# Mutations in a minibinder modelled against ribosomal protein bL12

The binder covers a largely hydrophobic face on the N-terminal helices of cyanobacterial large ribosomal subunit protein bL12 and reaches across to its C-terminal domain. The starting design has 81 residues in three helices. Helix 1 lies against the target's C-terminal domain, while helices 2 and 3 cover the N-terminal surface. All structures and outcomes here come from computational prediction and assessment of the interface, not from measurement.

Target: MSTKVTNIIEQMKTLTLVEAAELIEAIENNFGVDASPMTVKFTPPTHQDSAYTPPEFTLVNVVLENAPNNKKVAIIKAVWSVTGLGLKHAKGLVKKTPSIVKPSVTLSEAQKIKQHLESYGASVSLQPLTIANS

Starting design: SGASRERAREARRLFRNSLRFFKAYVRDADSDDEIEAAYRAWMEELANLVRLARRSGVSDEVIEDLLREVIEEAAAAVEAQ

Predicted complex (target, then binder):
């Protein structure tokens, strides 16, 4: 067991011994300082002044284009939540960007997934399904 | 009241889902560096969940109970590695 893991265990045990009021402050102060608002207590997007309103039944793929290394774990969690296919699958998708996180979803659902992933710092695009020649 | 209890249940669900991911990541980790990365990311997530729960009206007492619960389980999971 490495010194890194031993230090993590000791820190967690120390946190569980701290009095109740101090516990909340310790979490917020020590780990929330980097709170880029990736978490983002967003207000939901109120409106987008989009000039394009594709048909609701348009299907797209949600493509993860890039995951910054310092946000990779958070993005893996988001992908894991979106796909529901397991952690190794989510890790694989994040490792081999660009990758399709969700194939063949409605534009409305795809926009929600894109916004969710982007809130963690991911670069996401919506790829229209290839027009199959009829 | 009923609304207050519903917000506490939602907070508990979010805290426990965060723990579930951390435990899975630790179990699947190939190196101690991955465990450290997961721990730092998880602590940041906990801070954000605390802020969210406070803004949603969850009492500090409930938040403290949830934090203690999930941190104790997380420590056990890392020790089992």
């Amino acid at each position: 067991m490495s010194t890194k893991v031993t230090n993590i265990i000791e820190q967690m045990k120390t946190l569980t011994l701290v009095e109740a009021a101090e516990l909340i402050e310790a979490i917020e102060n020590n780990f929330g300082v980097d709170a880029s608002p990736m978490t983002v207590k967003f207000t939901p997007p109120t409106h987008q002044d989009s000039a394009y309103t594709p048909p609701e039944f348009t299907l797209v793929n949600v493509v993860l284009e890039n995951a910054p290394n310092n946000k990779k774990v958070a993005i893996i969690k988001a992908v894991w939540s979106v796909t529901g296919l397991g952690l190794k699958h989510a890790k694989g998708l994040v490792k081999k960007t660009p990758s399709i996180v969700k194939p063949s979803v409605t534009l409305s659902e795809a926009q929600k997934i894109k916004q969710h992933l982007e809130s963690y710092g991911a670069s996401v695009s919506l790829q229209p399904l290839t027009i199959a020649n009829s | 009241s009923g609304a207050s209890r519903e917000r506490a249940r939602e907070a508990r669900r979010l805290f426990r889902n965060s723990l579930r991911f951390f435990k899975a990541y630790v179990r699947d980790a190939d190196s101690d560096d991955e465990i450290e990365a997961a721990y730092r990311a998880w602590m940041e997530e906990l801070a954000n969940l605390v802020r969210l729960a406070r803004r949603s009206g969850v009492s500090d007492e409930v938040i403290e109970d949830l934090l203690r619960e999930v941190i104790e389980e997380a420590a056990a999971a890392v020790e089992a590695q």

## E44R, R55F and E64Q

The first variant combines E44R and R55F in helix 2 with E64Q in helix 3, and is expected to be a stronger binder than the start. R44 packs against target F31, and F55 against T53, P54 and F57, where their predecessors had no stable contact. E64 only rested on target A20, whereas Q64 also meets E19 and hydrogen-bonds to the backbone of V18 and A20.

The pose shifts: binder F21 leaves target V73, I76 and K77, while R7, E10 and L14 settle on target I131. No mutation can be credited alone, and all three are carried forward.

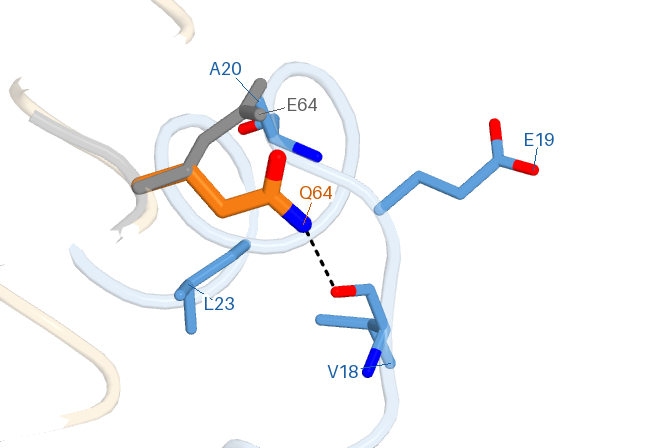
E64Q near target V18, E19, A20 and L23, with the old binder overlaid on the new pose (old side chain gray, new orange, target blue). These views use one predicted model apiece and draw its polar contacts as dashes; the discussion ignores those that don't recur across predictions.

## L49F, L67I and V78I

Together, L49F in helix 2 and L67I and V78I in helix 3 are predicted to be deleterious, and are dropped. F49 loses leucine's contact with target S104, and I67 keeps L23 but not I27. I78 covers I9 and M12 as valine did, so the first two mutations are the likelier causes.

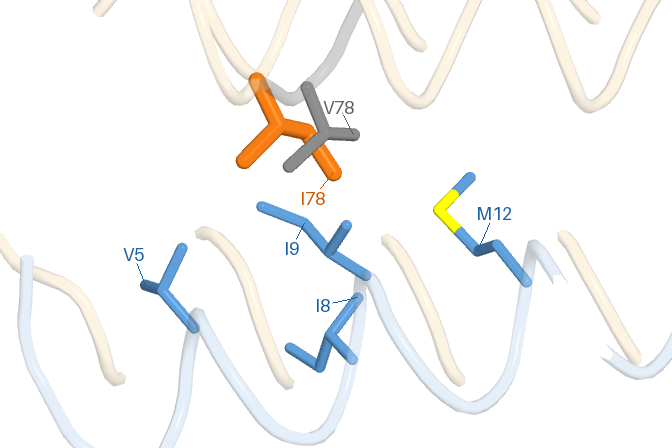
V78I with target V5, I8, I9 and M12.

## Y25F, E36Q and E45K

With Y25F in helix 1 and E36Q and E45K in helix 2, the design is expected to be a far weaker binder and is discarded. Previously, Y25 lay on target L85 and H89, E36 formed a salt bridge with K4, and E45 packed against P103 and S104. The variant cannot be placed reliably on the target, so its contacts offer no explanation.

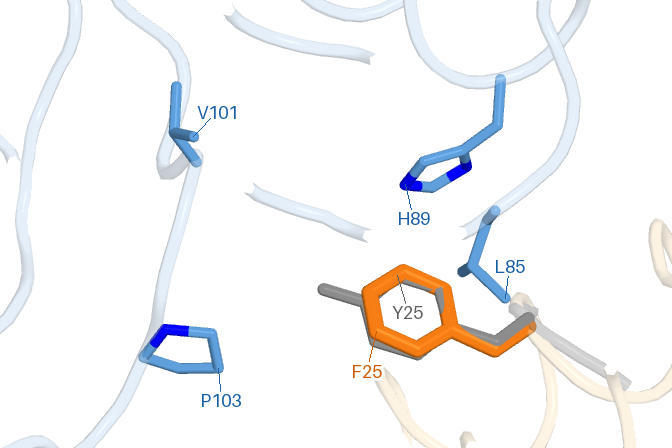
Y25F with target L85, H89, V101 and P103.

## Q64N

Q64N, in helix 3, is predicted to be neutral, and glutamine stays. The shorter amide still hydrogen-bonds to the backbone of target A20 but no longer reaches V18 or E19, suggesting that the extra reach matters little.

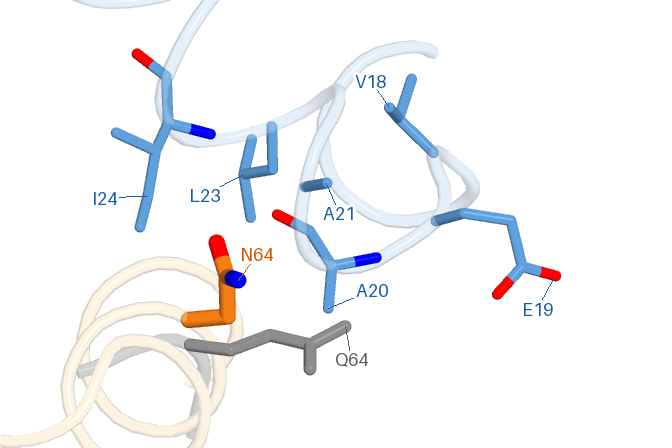
Q64N beside target V18, E19, A20, L23 and I24.

## L52H

The helix 2 mutation L52H is predicted to be strongly deleterious and is not kept. Leucine packs against target L59 and I131. Histidine retains L59 and hydrogen-bonds to the backbone of F57, but loses I131. A polar ring probably suits this hydrophobic site poorly, even with a hydrogen bond.

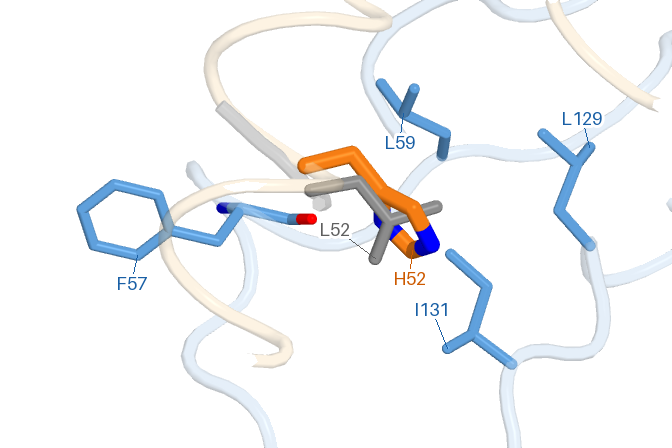
L52H among target F57, L59, L129 and I131.

## L14N

A weaker binder is expected from L14N in helix 1, so leucine remains. L14 lies on target L129 and I131, whereas the small, polar asparagine finds no lasting partner. The pose shifts, with binder R7 and E10 leaving I131 and F21 returning to target V73, K77 and W80. L14 thus appears to help anchor helix 1.

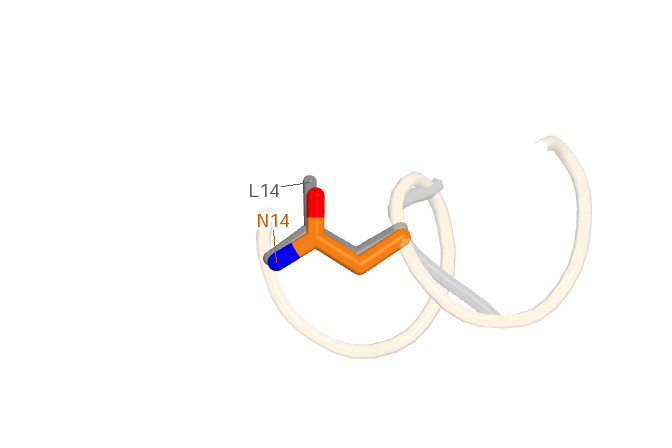
L14N, with the old binder overlaid on the new pose and no target residue near enough to draw.

## R44S, L67F and E72D

Combining R44S in helix 2 with L67F and E72D in helix 3 is predicted to be highly deleterious, and none is retained. S44 gives up target F31 and only grazes I27, while the shorter D72 loses T16. In a different overall pose, F67 meets L15, L17 and A20 instead of L23 and I27. The ring may be too bulky for leucine's site, though its effect is not isolated.

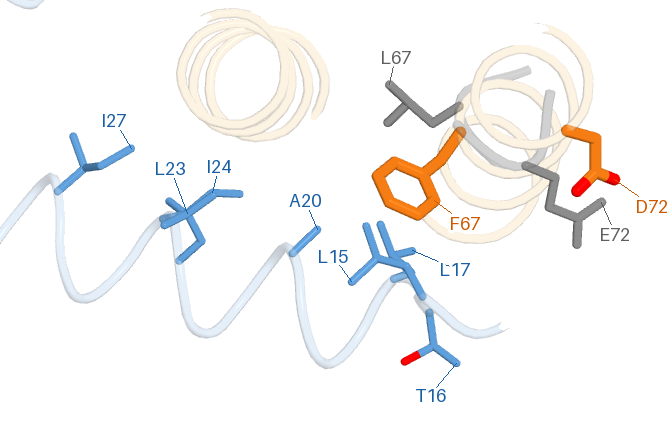
L67F and E72D with target L15, T16, L17, A20, L23, I24 and I27.

## A11V, Y25M and V50I

The variant carrying A11V and Y25M in helix 1 and V50I in helix 2 is expected to be a weaker binder and is set aside. V11 loses alanine's marginal contact with target I131, and M25 trades L85 and H89 for V73, I76 and L87. I50 extends from I24 to I27 and E28, but this wider packing comes with a shifted pose in which helix 1 releases I131.

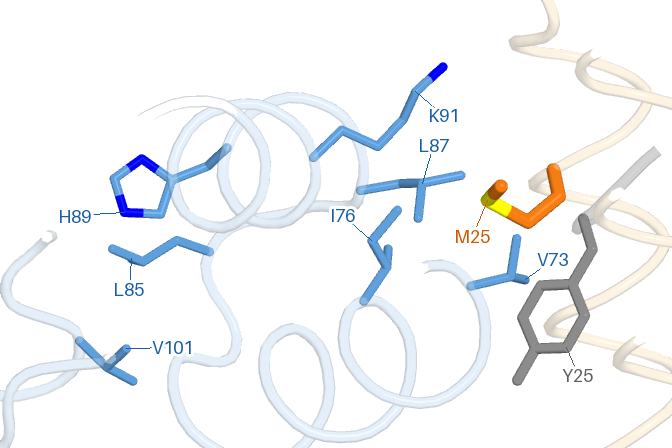
Y25M with target V73, I76, L85, L87, H89, K91 and V101.

## Y39L

Y39L, in helix 2, is predicted to be deleterious, so tyrosine stays. Y39 packs against target I8, Q11, M12 and F31 and hydrogen-bonds to Q11. Leucine keeps I8 and M12 and adds I9, but loses Q11 and F31, and helix 1 again slips off I131. The site seems to favor a long aromatic side chain with a polar tip.

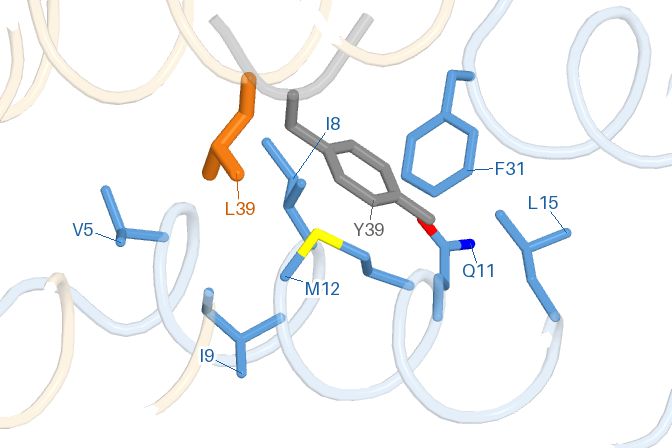
Y39L among target V5, I8, I9, Q11, M12, L15 and F31.

## S56G

Removing a helix 2 side chain through S56G is expected to give a weaker binder, and the mutation is dropped. Serine's contact with target I131 disappears, as does that of binder E10. Glycine's flexibility may also loosen the helix.

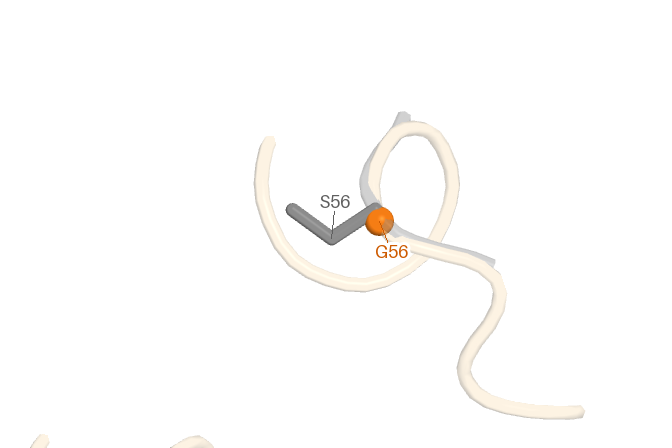
S56G, with the old binder overlaid on the new pose and no target residue within drawing range.

## E36H, F55M and V58A

E36H and F55M in helix 2, with V58A in the following loop, are predicted to be deleterious and are not adopted. H36 keeps target I8 but forfeits the salt bridge to K4. M55 loses the ring's packing on T53, P54 and F57, and A58 loses a slight contact with I131. Helix 1 also leaves I131, and the individual contributions cannot be separated.

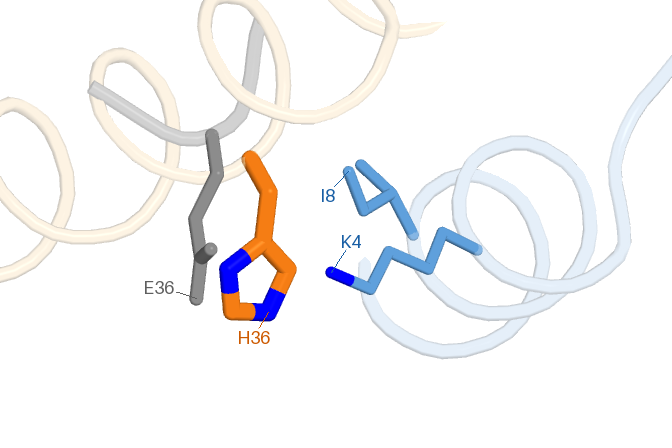
E36H beside target K4 and I8.

## E10Q

E10Q, in helix 1, is predicted to be beneficial and joins the best design so far. Both side chains pack against target I131 and A132 and hydrogen-bond to the A132 backbone, so local contacts do not explain the gain. A neutral amide may be easier to bury than a carboxylate on this nonpolar stretch. Elsewhere, binder D28 gains packing on target H89.

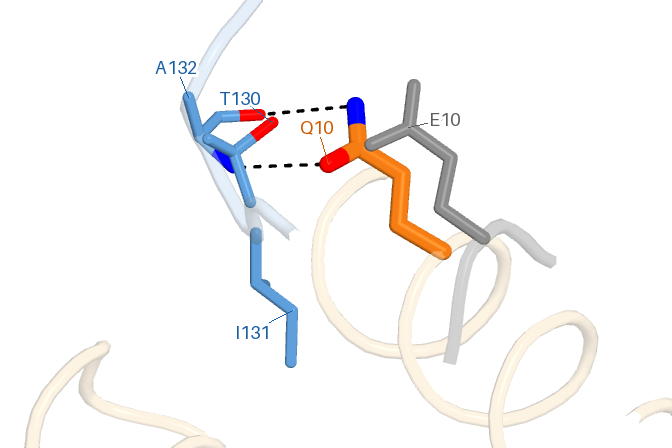
E10Q with target T130, I131 and A132.

## E6L, R27K and S56G

A much weaker binder is expected when E6L and R27K in helix 1 accompany S56G in helix 2, and the set is rejected. Faint contacts of E6 with target A132 and S134, and of R27 with K88, vanish. Position 56 again loses I131, and binder D28 loses its hydrogen bond to H89. S56G probably contributes, given its earlier result, but may not account for the whole decline.

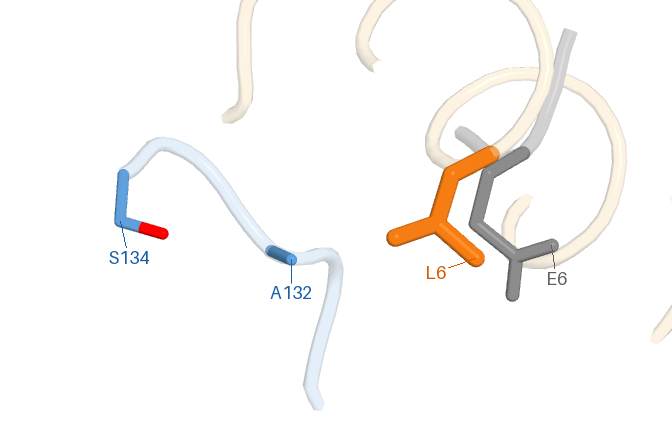
E6L near target A132 and S134.

## A37G

A37G, in helix 2, is predicted to be deleterious, and alanine is retained. A37 only brushes target G84 and L85, and glycine still brushes L85. The cost may be indirect, through a less stable helix, since neighboring binder residues E36 and Y39 lose packing on target K4 and F31, respectively.

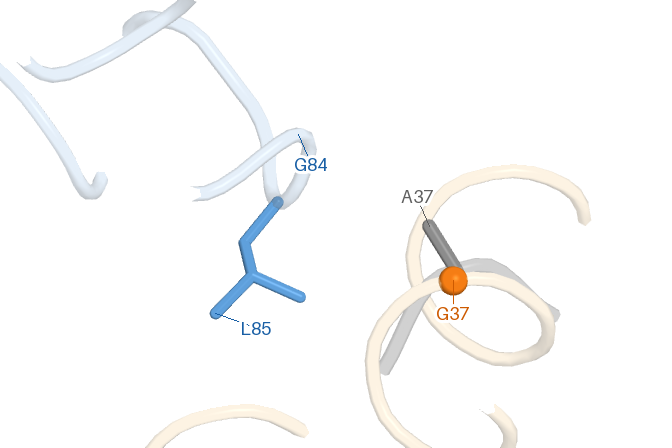
A37G beside target G84 and L85.

## F21R

The helix 1 mutation F21R is expected to leave binding about the same and is not carried forward. Phenylalanine covers target I100 and P103, and arginine only P103. Binder D28 loses H89, while E45 gains a hydrogen bond to S104. These changes may offset one another, and the ring appears dispensable in this pose.

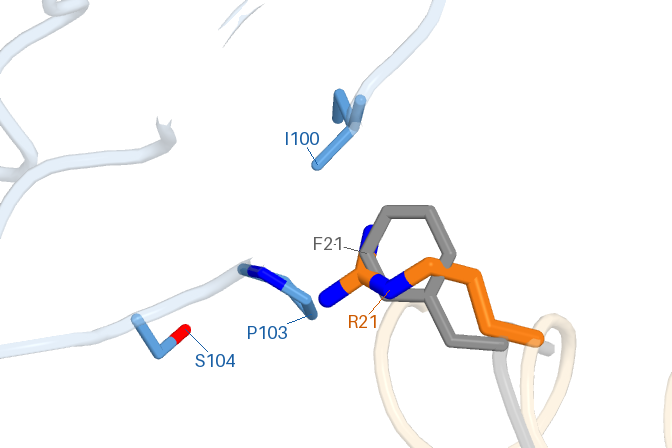
F21R with target I100, P103 and S104.

## L52D

L52D, in helix 2, is expected to be a far weaker binder than the best design so far, and leucine stays. Aspartate keeps none of leucine's packing on target L59, L129 and I131, and binder R7 and Q10 leave I131 as the pose shifts. As with histidine, the likely problem is polarity in a hydrophobic site.

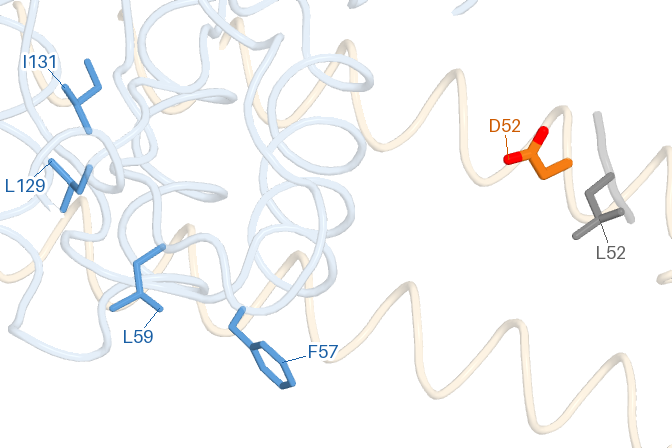
L52D among target F57, L59, L129 and I131.

## Y25F

On its own, Y25F in helix 1 is predicted to be strongly deleterious and is discarded. Phenylalanine packs on target L85 and H89 just as tyrosine does, so these contacts do not explain the loss. Nearby, binder D28 loses its hydrogen bond to H89 and F21 leaves P103, hinting that the hydroxyl helps position this region. This mutation may also account for much of the decline seen with E36Q and E45K.

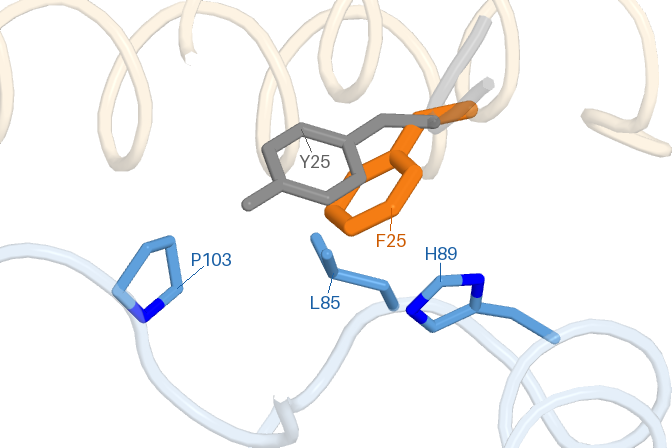
Y25F with target L85, H89 and P103.

## Final design

The best design overall carries E10Q, E44R, R55F and E64Q. It is expected to be a much stronger binder than the start, and its interface is modelled with confidence.

Final sequence: SGASRERARQARRLFRNSLRFFKAYVRDADSDDEIEAAYRAWMRELANLVRLARFSGVSDEVIQDLLREVIEEAAAAVEAQ

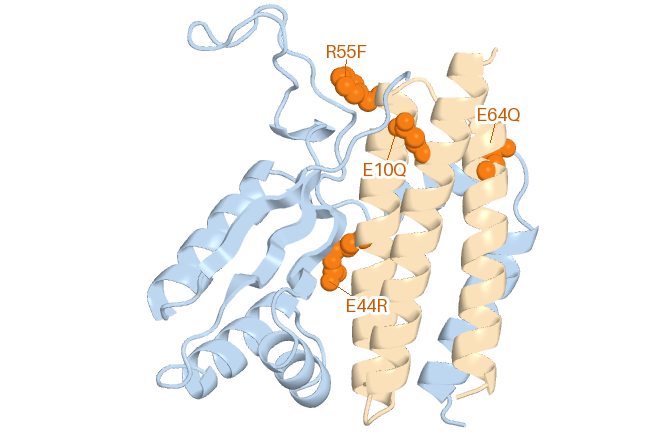
The final complex, with the target pale blue, the binder pale orange and side chains that differ from the start as orange spheres.

## What the predictions favor

The predictions favor a binder that holds both the target's N-terminal helices and the hydrophobic patch of L59, L129 and I131. Binder L52 and L14 supply aliphatic packing on that patch, supported by S56 and a neutral amide at position 10. Tyrosine is preferred at 25, against target L85 and H89, and at 39, where it spans I8, M12 and F31 and hydrogen-bonds to Q11.

Aromatic F55 against target F57, L67 against L23 and acidic E36 beside K4 look useful, although they were varied only in combinations. Position 64 accepts either amide near the target's A20 backbone, and position 21 tolerates arginine.

The changes to avoid are polar residues at 14 or 52, glycine at 37 or 56, and replacement of either tyrosine, even by phenylalanine at 25. Every variant that moves helix 1 off target I131 is predicted to bind more weakly.